Client: My target is the bacterial RQC P-site tRNA stabilizing factor: MRLDKFLQLTGLIKRRTLAKELCDAGRVKVNGKVAKPATEIRVGDLIEGEVGWERWEVRVLQIPKGSVPSNRRSEFVEVIRQERISLWEEI

The starting nanobody is: QVQLVESGGGLVQAGGSLRLSCAASGNVFDFAIVGWYRQTPGSQRELVATIDVSGGPNAGNTNYVDSVKGRFTISGDNAKNTVYLQMSSLKPEDTAVYYCNLFYWDYYTGKIYSYWGQGTQVTVSS

Predicted complex (target, then binder):
Amino acid sequence: MRLDKFLQLTGLIKRRTLAKELCDAGRVKVNGKVAKPATEIRVGDLIEGEVGWERWEVRVLQIPKGSVPSNRRSEFVEVIRQERISLWEEI
Amino acid sequence: QVQLVESGGGLVQAGGSLRLSCAASGNVFDFAIVGWYRQTPGSQRELVATIDVSGGPNAGNTNYVDSVKGRFTISGDNAKNTVYLQMSSLKPEDTAVYYCNLFYWDYYTGKIYSYWGQGTQVTVSS
């Protein structure tokens, strides 16, 4: 499955066009490498994002067949790390 | 340039209600936090409420100062680039100029920008 579709279906990035823009801006990594929107996602992949106010890292548990409700997201991704990016932590 | 236009202020009796609106120019809500602040003369601006309007997994998260919890509700309409503050059970101590503030994260540069509206007066009479 394409990275941009995976991000949209799991709700990590709510719109597919925004997911493409974030990937093209270098805000998403797959297995430690900056990833393109078309990057193939497989079970066991590590996905990192610096997106909006948050930095997160998730492991892919399974590939969704359609939109994933937020209360079932944990069936598809395991949250390894999540932190909120402060407006300016050292101000 | 992002411009914010507040509206919905005015004079209301204690116990009454008002709905404030903050309309943003352009499509800036992809990664934004919007806040309502209020200020009385001689005081610093006080945070009232915030909402995360971003496209991220925490979209819709809200925070309120204790003095307005249960009385004020912040909400967003991303299709209209607008945030609302529904104020109910208003008290004279809610009298202030209310300001809309937008923090926008630019995913291309990684920078955060801050914009303020001009303010709208809310006056609550006893």

How does it sit?

Consultant: The structures and binding effects here are all computed, not measured, and numbering is sequential along each chain. In CDR1, Asp30 forms a salt bridge with target Arg15, while Phe31 rests against target Leu18, Leu22 and Val51. CDR2 hydrogen-bonds to target Lys14 and Glu54. In CDR3, Trp105 and Tyr107 gather around target Leu22 and Arg27.

Client: Would Pro57 to Met strengthen the binder's grip?

Consultant: Yes, predicted binding strengthens. This CDR2 proline only grazes the target, whereas methionine settles against target Leu12 and Trp56, probably burying more nonpolar surface. This variant becomes the current lead.

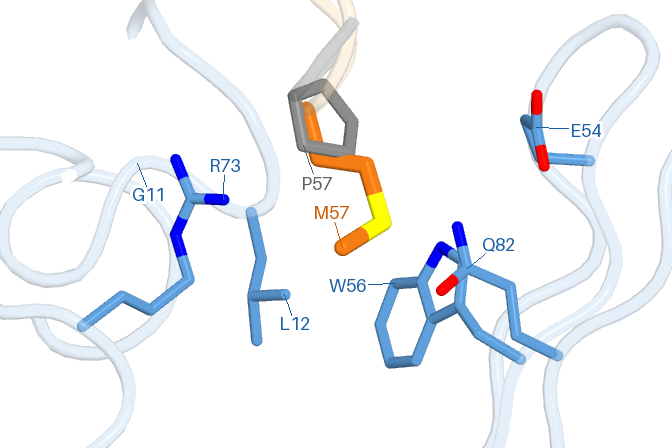
Pro57 to Met near target Leu12 and Trp56, with the old side chain gray, the new one orange and target residues blue. The close-ups each come from a single predicted structure, whose polar contacts are dashed; the text counts only contacts that most of the models share.

Client: How does Ala32 to Trp look?

Consultant: Promising: modelled binding improves, so the mutation stays. Either CDR1 residue merely brushes target Trp53, so local contacts don't explain it. Elsewhere, binder Leu47 gains contact with target Trp88, and binder Tyr108 a backbone hydrogen bond to target Arg27.

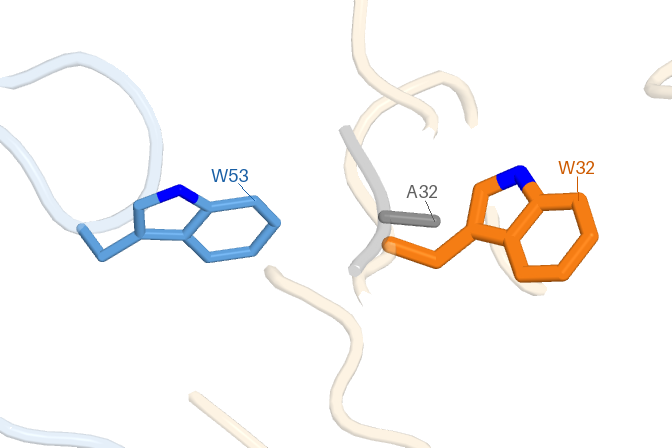
Ala32 to Trp beside target Trp53.

Client: Do Asp52 to Tyr and Gly56 to Leu make it bind better?

Consultant: No, it is predicted to bind far worse. In CDR2, Tyr52 reaches target Arg84, Ile85 and Trp88 but gives up aspartate's hydrogen bond to target Trp53. Leu56 presses on target Val51 and Glu54, where glycine makes little contact. Either mutation could be responsible.

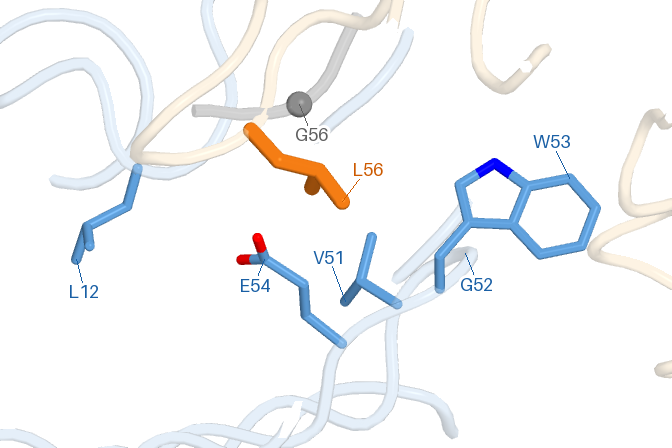
Gly56 to Leu near target Val51 and Glu54.

Client: Is a variant with Phe103 to Trp and Tyr108 to Phe worth synthesizing for tighter binding?

Consultant: No, it is expected to bind worse. In CDR3, Trp103 meets the same target residues as phenylalanine, Leu87 and Trp88. Position 108 loses its backbone hydrogen bond to target Arg27, which may contribute.

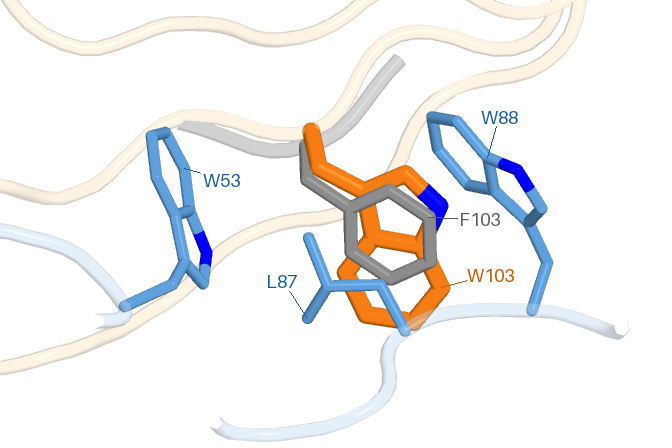
Phe103 to Trp near target Leu87 and Trp88.

Client: Is complex formation favoured or disfavoured by Gly56 to Phe?

Consultant: Strongly disfavoured in the model. The ring adds contacts with target Leu12, Val51, Glu54 and Trp56, but binder Ala59 leaves target Lys14 and binder Ile33 leaves target Trp88. Bulk pointing this way may displace its neighbours.

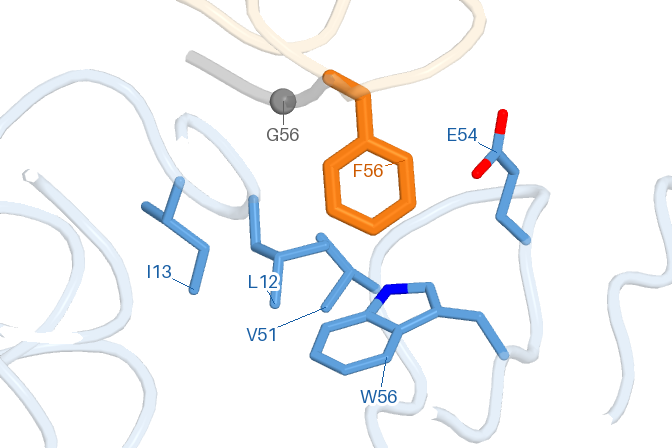
Gly56 to Phe among target Leu12, Val51, Glu54 and Trp56.

Client: What's the likely effect of Gly35 to Asn with Ala59 to Met?

Consultant: A predicted loss in binding. Met59 in CDR2 keeps alanine's contact with target Lys14. Asn35 in CDR1 leans on target Trp88 more than glycine does, but binder Tyr37, Leu47 and Phe103 all lose that ring, plausibly a poor trade.

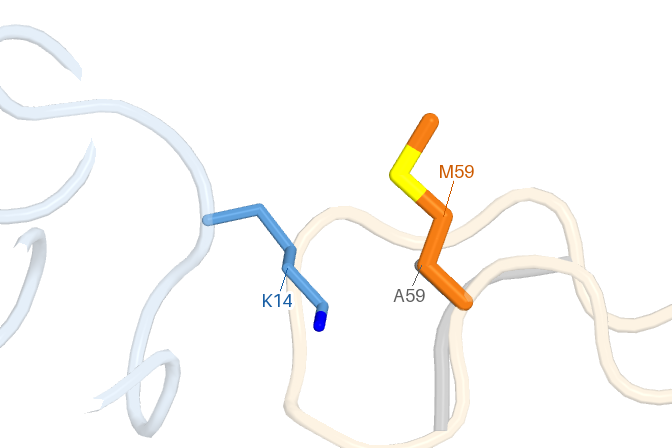
Ala59 to Met beside target Lys14.

Client: Would Tyr107 to Arg strengthen the grip?

Consultant: No, the predicted grip weakens sharply. Tyrosine lies against target Glu21 and Leu22 and hydrogen-bonds to that glutamate. The variant cannot be placed reliably, so contacts offer no explanation.

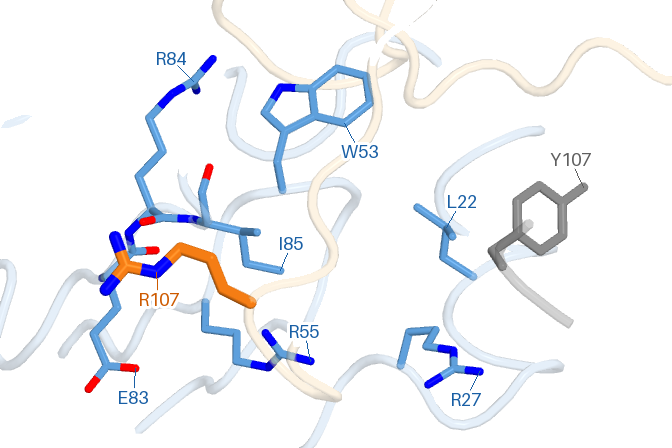
Tyr107 to Arg, overlaid on the earlier design's pose, with target residues including Leu22, Arg27 and Trp53.

Client: How does Asn101 to Ser look?

Consultant: Poor; computed binding deteriorates. This CDR3 asparagine skims target Trp88, while serine makes no lasting contact. Binder Ile33, Tyr37 and Phe103 also lose that tryptophan, suggesting Asn101 supports the surrounding packing.

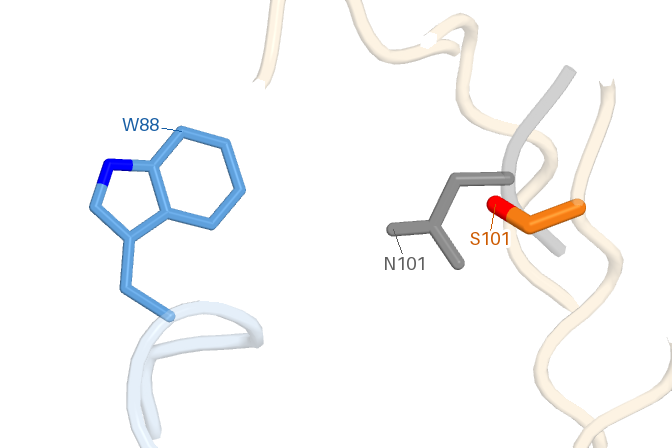
Asn101 to Ser near target Trp88.

Client: Do Gly35 to Ser and Tyr107 to Phe improve binding?

Consultant: No, predicted binding drops. Phe107 adds contact with target Ala25 but lacks the hydroxyl for bonding to target Glu21. Ser35 finds no steady partner, and binder Ile33, Tyr37 and Phe103 again lose target Trp88. Either loss could matter.

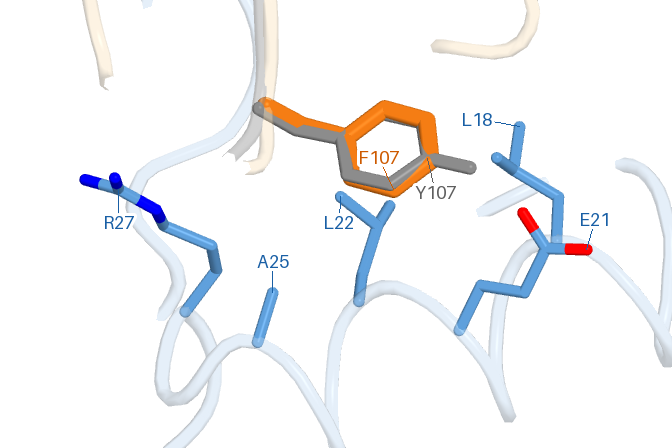
Tyr107 to Phe near target Glu21, Leu22 and Ala25.

Client: Is a variant combining Trp32 to Ala, Gly56 to Phe and Tyr107 to Arg worth synthesizing?

Consultant: Yes, likely worth it: predicted binding improves, making this the current lead. Ala32, like tryptophan, hardly reaches target Trp53. Phe56 now lies across target Leu18, Leu22, Val51, Gly52 and Trp53, taking over some ground from binder Asp30 and Phe31. Arg107 replaces tyrosine's hydrogen bond to target Glu21 with a salt bridge.

Phe56 and Arg107 each fare badly alone with Trp32 present. Perhaps removing that bulk lets the loops settle differently, but the gain belongs to the combination.

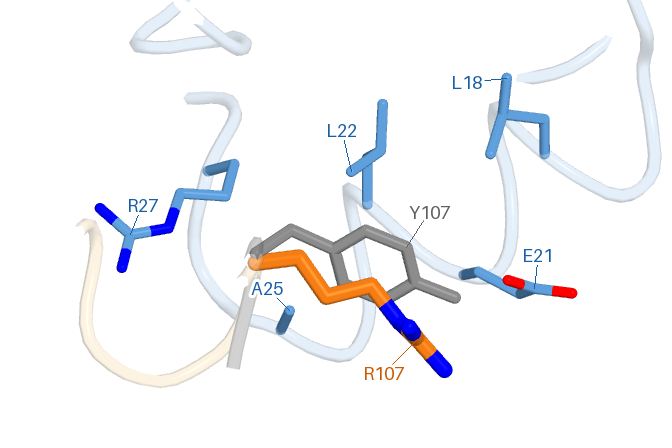
Tyr107 to Arg near target Glu21, Leu22, Ala25 and Arg27.

Client: Is complex formation favoured or disfavoured by Asp52 to Ser?

Consultant: Heavily disfavoured, by prediction. Aspartate both touches and hydrogen-bonds to target Trp53. The serine variant has no dependable placement, but both replacements at 52 are consistent with that bond mattering.

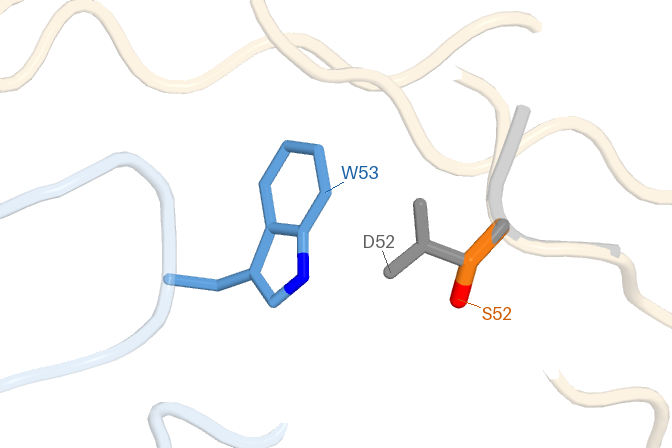
Asp52 to Ser, overlaid on the earlier design's pose, beside target Trp53.

Client: What's the likely effect of Gly110 to His?

Consultant: A large loss in modelled binding. Histidine sits more firmly against target Arg27, but binder Ile33, Tyr37 and Thr50 lose contacts with target Leu87, Ile91 and Trp88, respectively. CDR3 may need glycine's flexibility here.

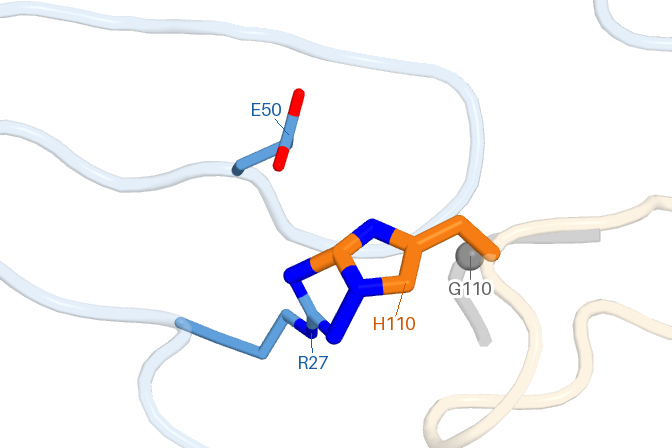
Gly110 to His near target Arg27 and Glu50.

Client: Would Phe103 to Lys with Asp106 to Ser strengthen the grip?

Consultant: Yes, predicted binding strengthens, and both join the current lead. Lys103 keeps target Leu87 and Trp88 but drops Ile91; Ser106, like aspartate, just grazes target Arg27. These contacts don't explain the gain. Added positive charge might suit acidic target residues such as Glu90.

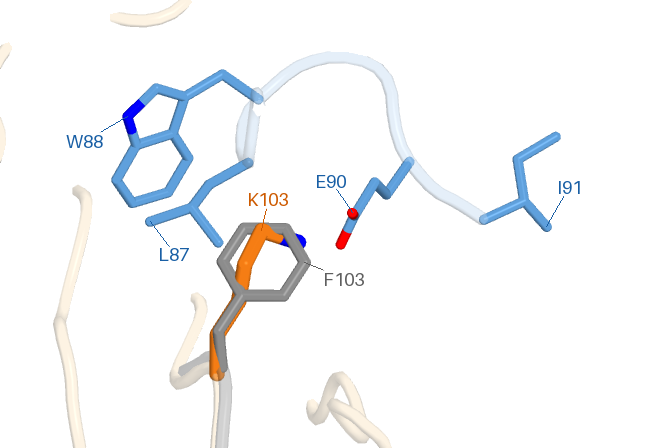
Phe103 to Lys near target Leu87, Trp88, Glu90 and Ile91.

Client: How do Phe56 to Ser and Tyr108 to Phe look?

Consultant: Very poor; computed binding deteriorates steeply. Serine gives up the ring's broad packing around target Leu18, Leu22 and Val51. That is a plausible cause, though not separable from Phe108, which gains a backbone hydrogen bond to target Arg27.

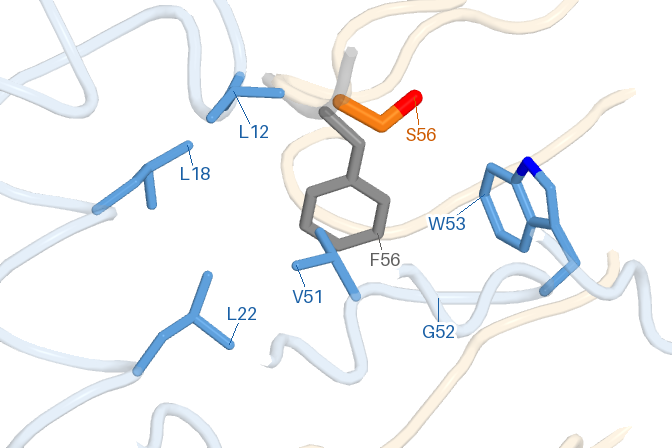
Phe56 to Ser near target Leu18, Leu22, Val51 and Trp53.

Client: Does Arg107 to Lys make it bind better?

Consultant: No, predicted binding stays about the same. Lysine preserves the salt bridge to target Glu21 and the contacts with target Leu22, Ala25 and Arg27, so either long cation seems to serve. The current lead keeps arginine.

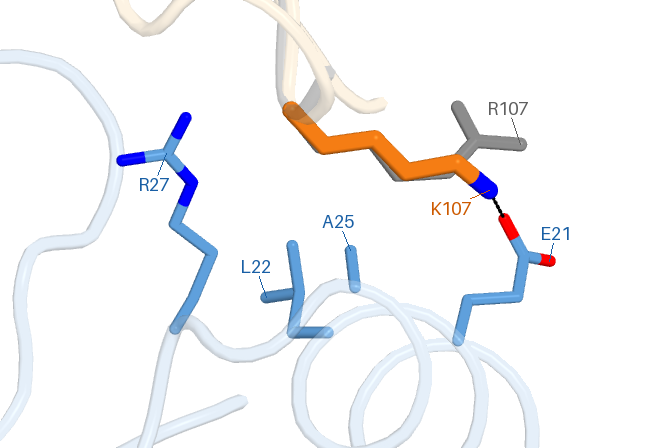
Arg107 to Lys near target Glu21, Leu22, Ala25 and Arg27.

Client: Is the Asp30 to Glu variant worth synthesizing?

Consultant: Probably not; modelled binding looks essentially unchanged, so Asp30 stays. Both acids pair with target Arg15. The longer glutamate also reaches target Leu18, while binder Phe56 loses target Leu22, perhaps an even exchange.

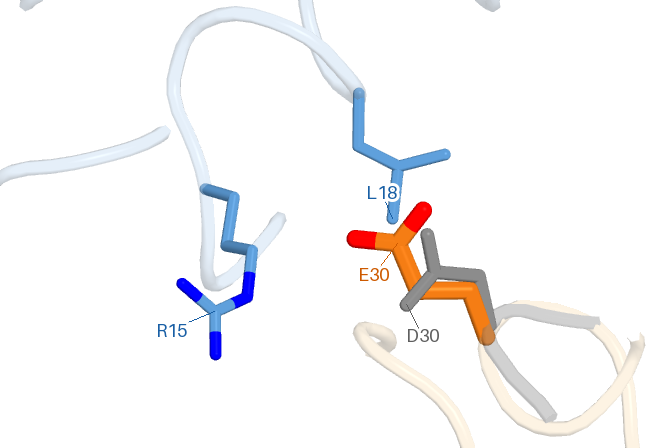
Asp30 to Glu near target Arg15 and Leu18.

Client: Is complex formation favoured or disfavoured by Phe31 to Gly, Ser54 to Glu and Phe56 to Tyr together?

Consultant: Strongly disfavoured in the prediction. In the current lead, Phe31 touches target Leu18, Ser54 touches target Trp53, and Phe56 spans both. The variant has no trustworthy pose, and no single mutation can be blamed.

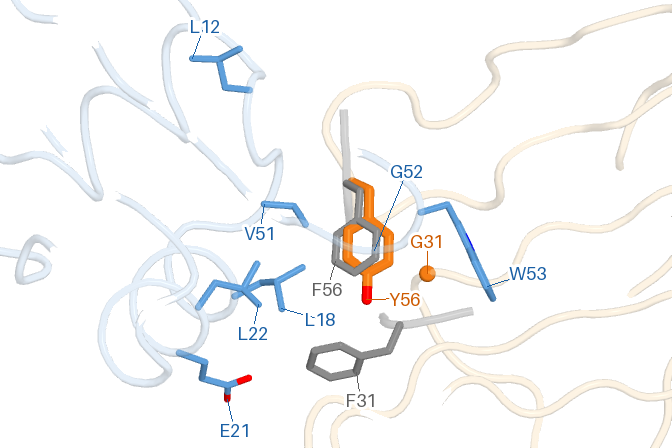
Phe56 to Tyr and Phe31 to Gly near target Leu18, Leu22 and Trp53.

Client: Which design comes out best overall?

Consultant: The one carrying Gly56 to Phe, Pro57 to Met, Phe103 to Lys, Asp106 to Ser and Tyr107 to Arg. It is predicted to bind far better than the start, with a confidently modelled interface.

Its sequence is: QVQLVESGGGLVQAGGSLRLSCAASGNVFDFAIVGWYRQTPGSQRELVATIDVSGFMNAGNTNYVDSVKGRFTISGDNAKNTVYLQMSSLKPEDTAVYYCNLKYWSRYTGKIYSYWGQGTQVTVSS

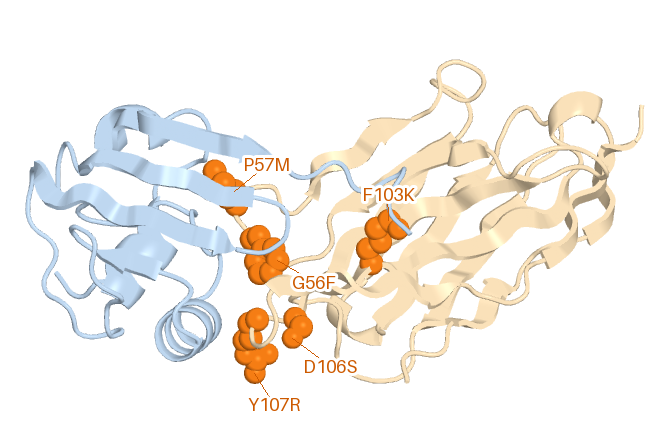
The final complex, with the target pale blue, the binder pale orange and side chains that differ from the start as orange spheres.

Client: What does this target want from a binder?

Consultant: The predictions favour hydrophobic cover: binder Phe56 and Trp105 over target Leu22, Val51 and Trp53, and binder Met57 against target Leu12 and Trp56. Around that, they favour an acid at binder position 30 for target Arg15, Asp52 for target Trp53, and arginine or lysine at 107 for target Glu21. Context matters, since Phe56 and Arg107 help only when introduced together with Ala32. Lys103 and Ser106 are likewise supported only as a pair.

Avoid replacing binder Asp52, enlarging Gly110 or stripping the ring from Phe56. Keep binder Ile33, Tyr37 and Leu47 against target Trp88, since variants altering binder Gly35 or Asn101 erode that packing and are predicted to bind worse.